The target was histone deacetylase 6, or a portion of it: MAKCDHSEAVQPVPESGVNVSASCEDCGNMDENWVCLHCYKTLCGRFAKEHMLQHSSAAGHQVVLSAADLSTWCYGCDSYVDNDKTQAAKDSAHASKFGN

The starting design was a 75-residue minibinder: SREMRRLLRALERVKEKNRGNPDIKEILEDAWEEARKEFRPKDPDLAASMFTKIEKAESFAELEALMDEIREILQ

Backbone model:
Amino acid sequence: MAKCDHSEAVQPVPESGVNVSASCEDCGNMDENWVCLHCYKTLCGRFAKEHMLQHSSAAGHQVVLSAADLSTWCYGCDSYVDNDKTQAAKDSAHASKFGN
Amino acid sequence: SREMRRLLRALERVKEKNRGNPDIKEILEDAWEEARKEFRPKDPDLAASMFTKIEKAESFAELEALMDEIREILQ
């Protein structure tokens, strides 16, 4: 399995934590949003207006977390990524979703 | 697709495991967790859409409707 070099750019979870219920910051979309693990913006996916993909292209931020299923995806690798760099964000998102 | 078949199998297992369970919220959380073990398609937005549908279901009938939708996709 190839390792994802882009996960080295993942930043620490903000003190406020990951908020899986946030709306897309660009259009207000409520569901199926993503959290950028570099800058922690919440932006929508393909079935809304694709603001997260646009953000990734514009800013070069590659690793994102799904608020729906808490998976982490790397646009640069075109694959899911799971490693120690993404785990803190996934744990924070789980606490947001379930209060744990 | 193979991933959709895995999702359907996971949901079928949860449905059978929960025969007679009146707690729909518990069943749907179990479905969400079981599906995460099996369903990781190379279309992450599709995954997000399917998991959102699981979370938003409010009854066995809605879960079964989702399973029927998956069966149609697999035809």

All structures and effects on binding described here were computed, and none was measured by experiment.

## Mutant 1

Relative to the starting design, swapping binder arginine 40 to methionine and threonine 52 to glutamate was predicted to disfavor complex formation. Met40 still lay against target Tyr80 but lost the salt bridge to target Asp82. Glu52, in the third helix, brought negative charge close to target Asp31. These electrostatic costs may have outweighed new hydrogen bonding to target Glu32. The starting design remained the incumbent, the best design so far and the parent of the next mutant.

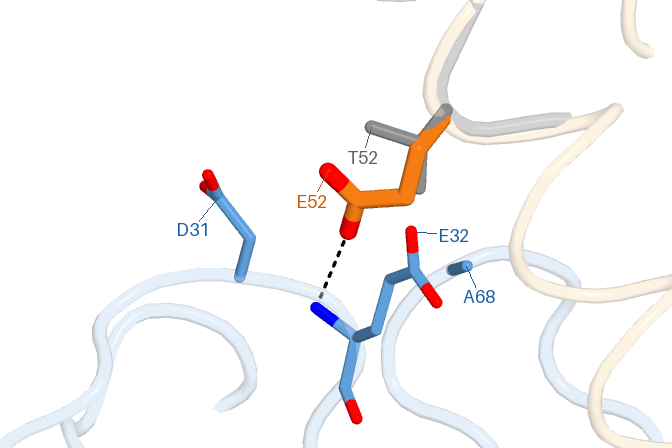
Threonine 52 (gray) to glutamate (orange), with target Asp31, Glu32 and Ala68 (blue). The close-ups each come from a single predicted structure, whose polar contacts are dashed; the discussion ignores those that don't recur across predictions.

## Mutant 2

Upon swapping alanine 47 to glutamate and phenylalanine 51 to methionine, the complex was predicted to form far less readily. Glu47, in the third helix, hydrogen-bonded to target Ser71 and Tyr80 but sat beside the like charge of target Asp69. Met51 lost the phenyl ring's contact with target Ala68. Repulsion, poorer packing or both could have been responsible.

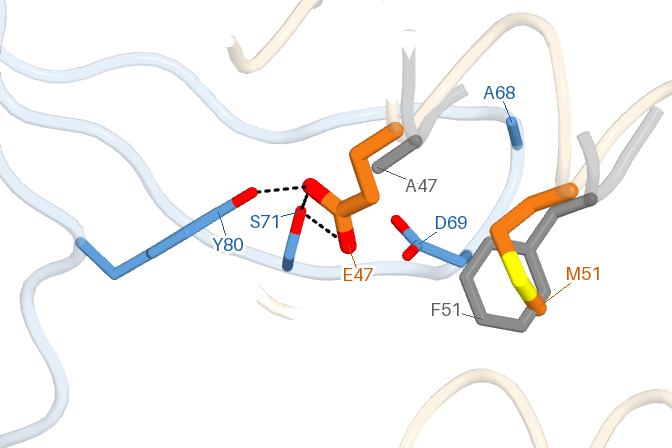
Alanine 47 to glutamate and phenylalanine 51 to methionine, with target Ala68, Asp69, Ser71 and Tyr80.

## Mutant 3

With the swaps of proline 41 to arginine and serine 49 to glutamine, predicted binding suffered. Gln49 reached target Glu32, but the backbone at position 41 lost its hydrogen bond to target Tyr80, and binder Trp32 slipped from target Ala68 and Leu70. The rigid proline may have held its loop in a useful shape.

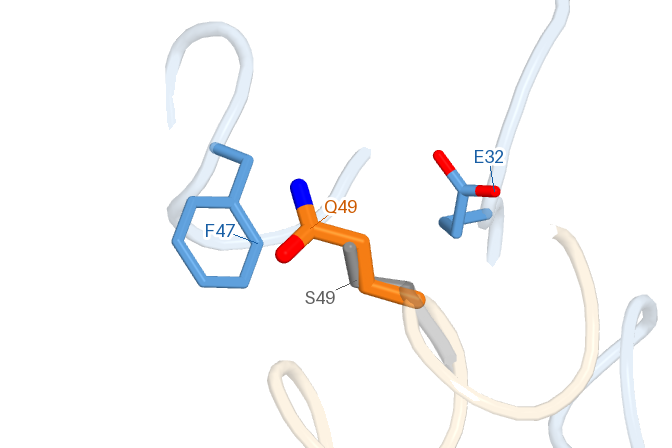
Serine 49 to glutamine, with target Glu32 and Phe47.

## Mutant 4

For the mutant combining aspartate 43 to valine, aspartate 45 to glutamate and threonine 52 to lysine, predicted binding deteriorated sharply. Binder Asp43 had paired with target Arg46, and binder Asp45 had hydrogen-bonded to target Trp34 and the Arg46 backbone. The mutant could not be placed reliably on the target, so disruption of this polar cluster was only a possible cause.

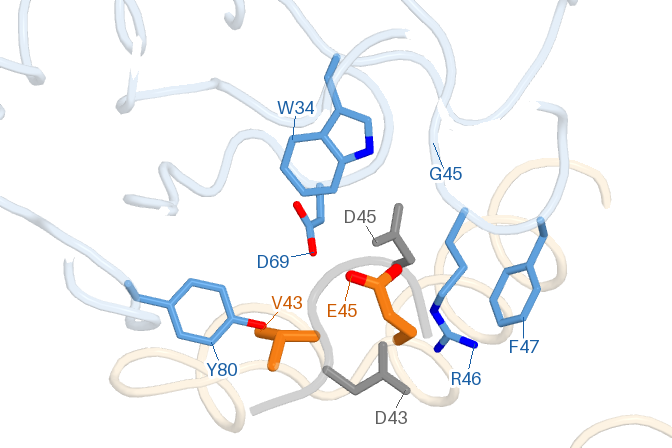
Aspartate 43 to valine and aspartate 45 to glutamate, overlaid on the incumbent's pose, with target Trp34, Arg46 and Phe47.

## Mutant 5

Computationally, the binder carrying alanine 47 to arginine and glutamate 55 to methionine bound more favorably than the incumbent. Ala47 had only grazed target Asp69 and Tyr80, whereas the long arginine rested against both and formed a salt bridge with Asp69. This plausibly outweighed the salt bridges lost between binder Glu55 and target Lys97 and between binder Arg40 and target Asp82. Both swaps were carried forward.

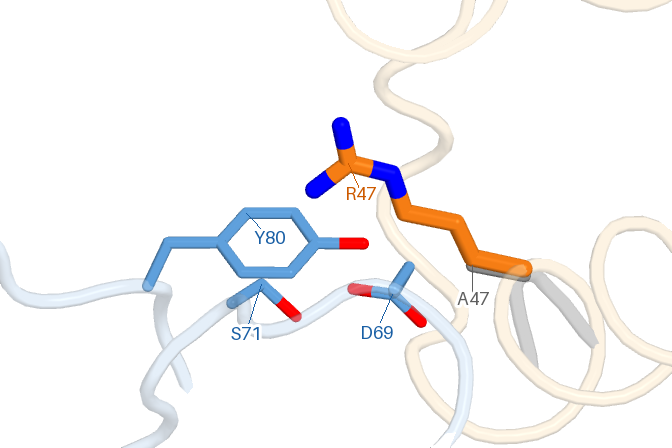
Alanine 47 to arginine, with target Asp69, Ser71 and Tyr80.

## Mutant 6

Relative to the new incumbent, tryptophan 32 to serine with aspartate 43 to glutamine was predicted to disfavor complex formation strongly. From the second helix, Trp32 had covered target Asp69, Leu70, Lys97 and Phe98 and hydrogen-bonded to the backbone of target Ala68. The small serine scarcely reached Phe98, and neutral Gln43 gave up the salt bridge to target Arg46. Either loss could have mattered.

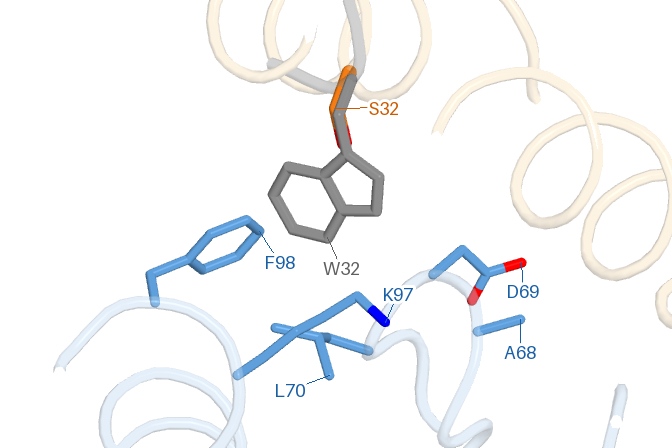
Tryptophan 32 to serine, with target Ala68, Asp69, Leu70, Lys97 and Phe98.

## Mutant 7

Upon swapping arginine 47 to glutamate and alanine 48 to serine, the modelled complex formed far less readily. Ser48, like the alanine, made only glancing contacts. The likelier cause was Glu47, which turned attraction to target Asp69 into repulsion, although it did hydrogen-bond to target Tyr80.

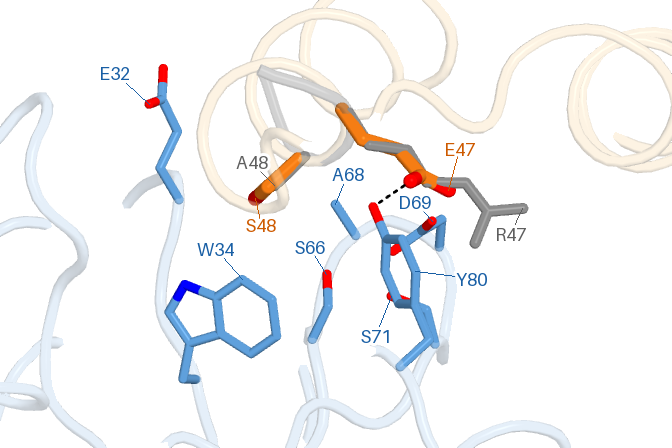
Arginine 47 to glutamate and alanine 48 to serine, with target Glu32, Trp34, Asp69 and Tyr80.

## Mutant 8

With isoleucine 24 to valine, tryptophan 32 to histidine and phenylalanine 51 to tyrosine, predicted binding suffered greatly. Position 24 had no lasting contact in either form, and Tyr51 stayed against target Ala68 and Asp69. The smaller, more polar His32 kept none of the tryptophan's contacts, making it a likely contributor, though its effect was not isolated.

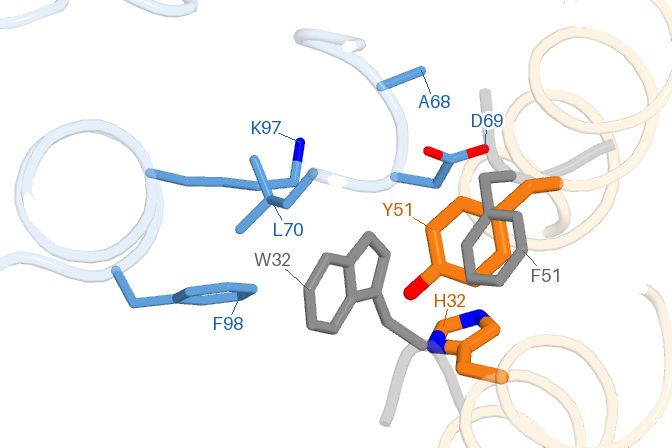
Tryptophan 32 to histidine and phenylalanine 51 to tyrosine, with target Ala68, Asp69, Leu70, Lys97 and Phe98.

## Mutant 9

For the mutant pairing arginine 40 to methionine with arginine 47 to glutamate, computed binding deteriorated sharply. Met40 settled against target Tyr80, but Glu47 again faced target Asp69. Glutamate here had now accompanied a large decline alongside three different partner swaps, strengthening the case for charge repulsion.

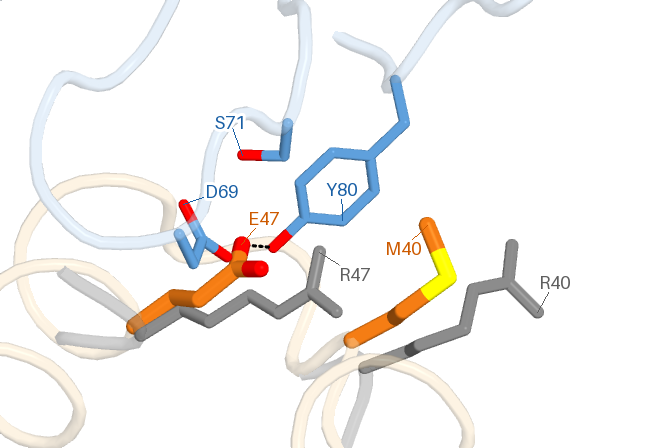
Arginine 40 to methionine and arginine 47 to glutamate, with target Asp69, Ser71 and Tyr80.

## Mutant 10

Computationally, the binder carrying arginine 40 to proline and leucine 46 to asparagine bound far less favorably than the incumbent. Both original residues had only brushed the target, and the mutant had no dependable placement, so contacts did not explain the result. Proline may have distorted the loop, or asparagine destabilized the third helix.

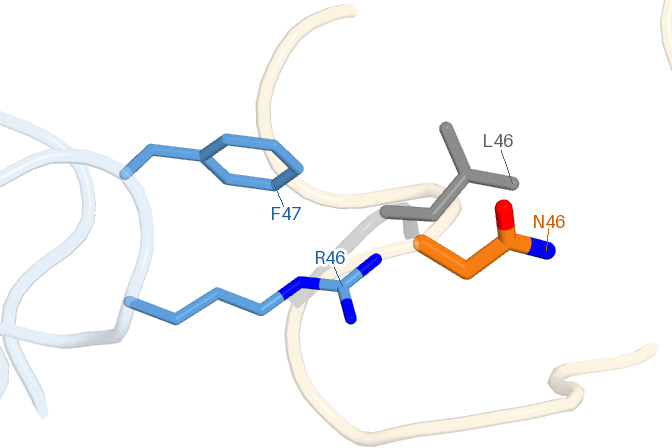
Leucine 46 to asparagine, with target Arg46 and Phe47.

## Mutant 11

Relative to the incumbent, lysine 17 to arginine with glutamate 29 to arginine was predicted to favor complex formation. Position 17, in the first helix, made no persistent contact, and Arg29, in the second, leaned on target Phe98 as the glutamate had. The contacts therefore left the gain unexplained, although added positive charge may have suited the target's acidic residues. Both swaps were kept.

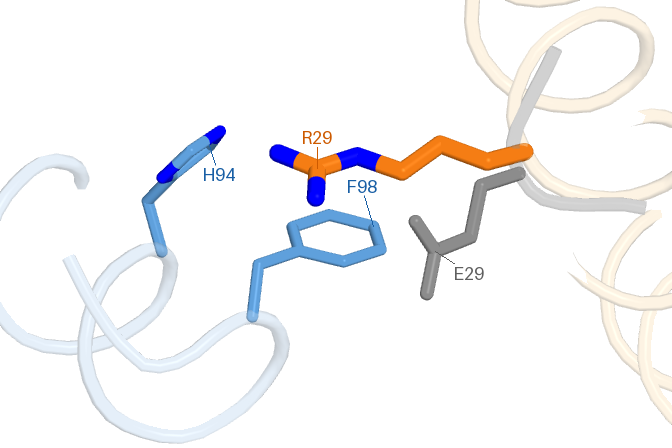
Glutamate 29 to arginine, with target His94 and Phe98.

## Mutant 12

Upon swapping tryptophan 32 to glutamine and arginine 47 to lysine, the complex was expected to form less readily. Gln32 retained only a faint contact with target Phe98. Lys47 lay along target Asp69, Ser71 and Tyr80 without forming a salt bridge, suggesting that arginine's reach and forked tip mattered in addition to its charge.

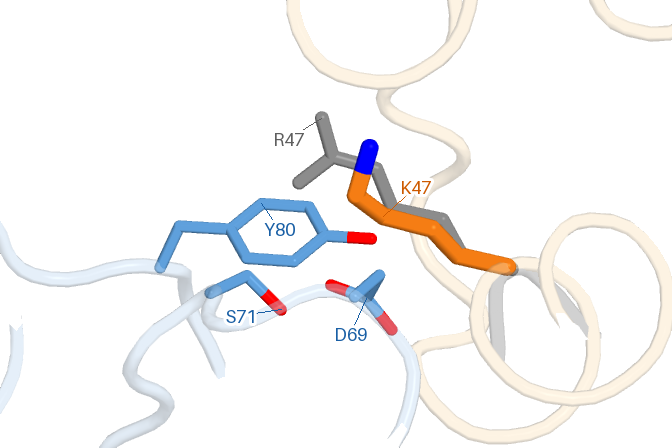
Arginine 47 to lysine, with target Asp69, Ser71 and Tyr80.

## Mutant 13

With arginine 40 to tyrosine and leucine 46 to glutamate, predicted binding was essentially unaffected. Tyr40 preserved the contact with target Tyr80, and Glu46 rested on target Phe47. New hydrogen bonds elsewhere, to target Asp69, His94 and Asn100, brought no evident net benefit, and the incumbent stayed.

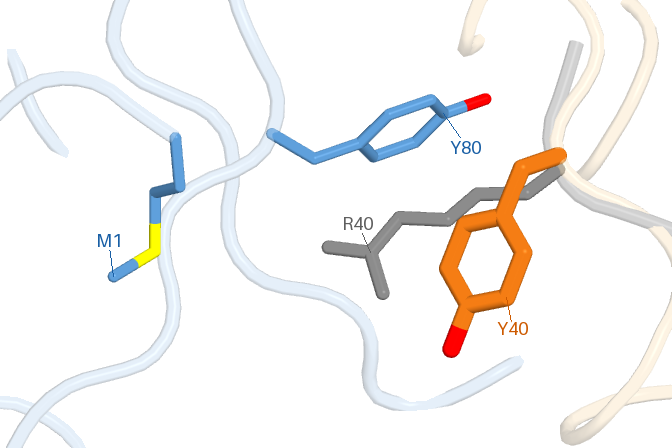
Arginine 40 to tyrosine, with target Met1 and Tyr80.

## Mutant 14

For the mutant combining aspartate 45 to asparagine and phenylalanine 51 to proline, modelled binding deteriorated greatly. Asn45 kept the aspartate's hydrogen bonds but, being neutral, lost its salt bridge to target Arg46. Pro51 no longer reached target Ala68 and, lacking a backbone amide hydrogen, may also have disrupted the third helix.

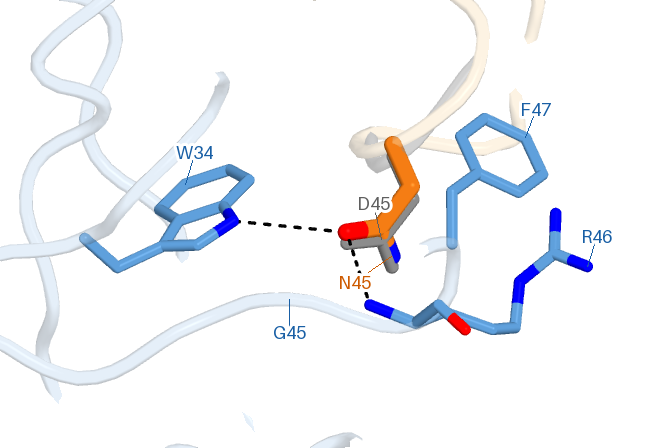
Aspartate 45 to asparagine, with target Trp34, Gly45, Arg46 and Phe47.

## Mutant 15

Computationally, the binder carrying tryptophan 32 to phenylalanine, arginine 40 to isoleucine and serine 49 to arginine bound more favorably than the incumbent. Phe32 lost the hydrogen bond to target Ala68 but still covered target Asp69, Leu70, Lys97 and Phe98, suggesting that a large hydrophobic ring was the feature needed. Ile40 stayed against target Tyr80, and Arg49 added a salt bridge to target Glu32. No single swap could be credited, and all three were carried forward.

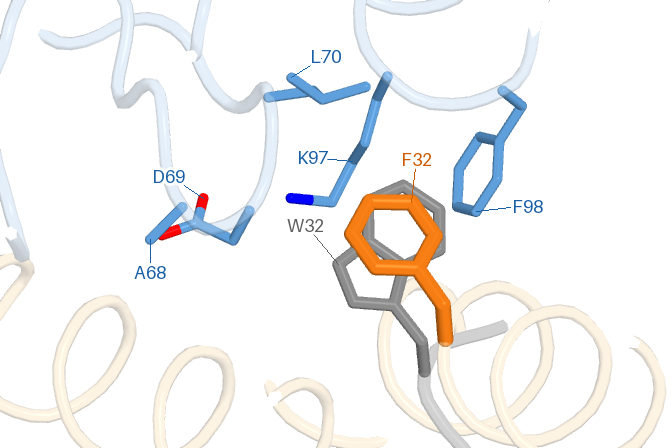
Tryptophan 32 to phenylalanine, with target Ala68, Asp69, Leu70, Lys97 and Phe98.

## Mutant 16

Relative to this incumbent, proline 44 to glutamate with phenylalanine 51 to tyrosine was predicted to disfavor complex formation strongly. Glu44 still met target Trp34, Trp73 and Tyr80, and Tyr51 still met target Asp69, so the contacts gave no clear explanation. Burying a charge among aromatic rings may have been costly, as may accommodating the new hydroxyl at position 51.

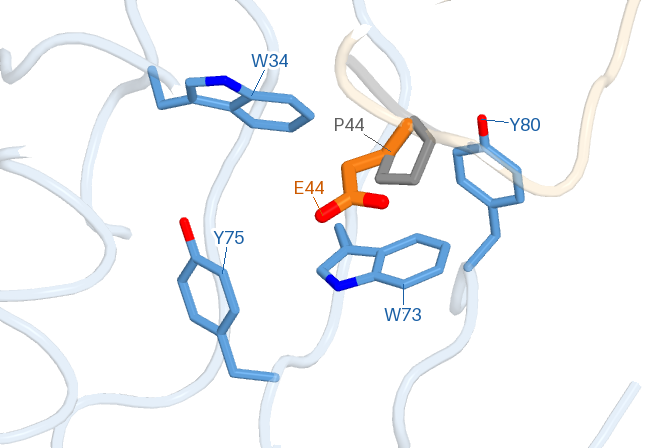
Proline 44 to glutamate, with target Trp34, Trp73, Tyr75 and Tyr80.

## Mutant 17

Upon swapping leucine 46 to isoleucine and arginine 47 to tyrosine, the modelled complex formed far less readily. Ile46 sat against target Phe47, and Tyr47 against target Asp69 and Tyr80. However, the salt bridge to Asp69 disappeared, as did the hydrogen bond from the backbone of binder Pro41 to target Tyr80. Bulk at position 47 apparently could not replace the ion pair.

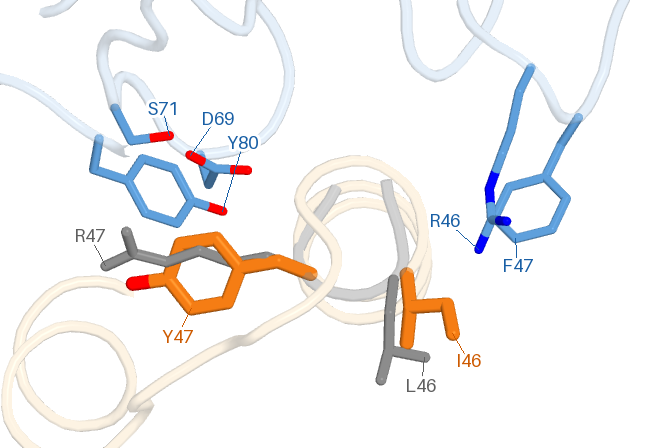
Leucine 46 to isoleucine and arginine 47 to tyrosine, with target Arg46, Phe47, Asp69 and Tyr80.

## The final design

Mutant 15 was the best overall and was predicted to bind far better than the starting design. It had acquired Arg17, Arg29, Phe32, Ile40, Arg47, Arg49 and Met55.

Its sequence was: SREMRRLLRALERVKERNRGNPDIKEILRDAFEEARKEFIPKDPDLRARMFTKIMKAESFAELEALMDEIREILQ

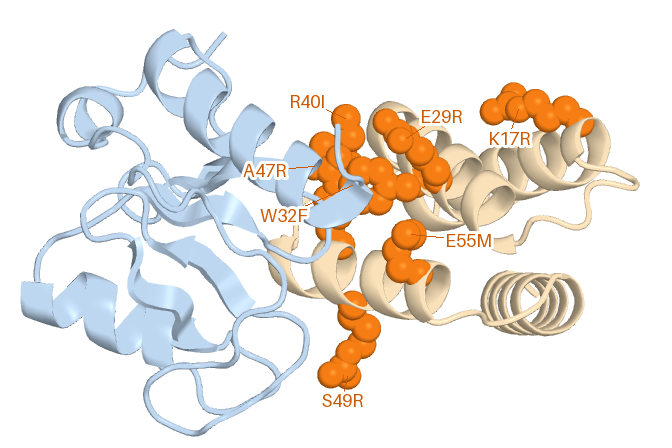
The final complex, with the target pale blue, the binder pale orange and side chains that differ from the start as orange spheres.

The predictions favored a binder that combined hydrophobic packing with complementary charges. The packing came from a large hydrophobic ring at position 32 against target Leu70 and Phe98, proline at 44 among target Trp34, Trp73 and Tyr80, and phenylalanine at 51 beside target Asp69. Among the charges, arginine at 47 opposite target Asp69 had the strongest support. The best design also paired arginine at 49 with target Glu32, lysine at 56 with target Asp31, and aspartates at 43 and 45 with target Arg46. Position 40 was more permissive, accommodating arginine, tyrosine or isoleucine against target Tyr80.

The predictions disfavored mutants that placed glutamate beside target Asp69 or Asp31, put a smaller polar residue at 32, removed the acids at 43 or 45, replaced binder Pro41, Pro44 or Phe51, or introduced proline at 40. Because every mutant combined swaps, each of these preferences remained an inference.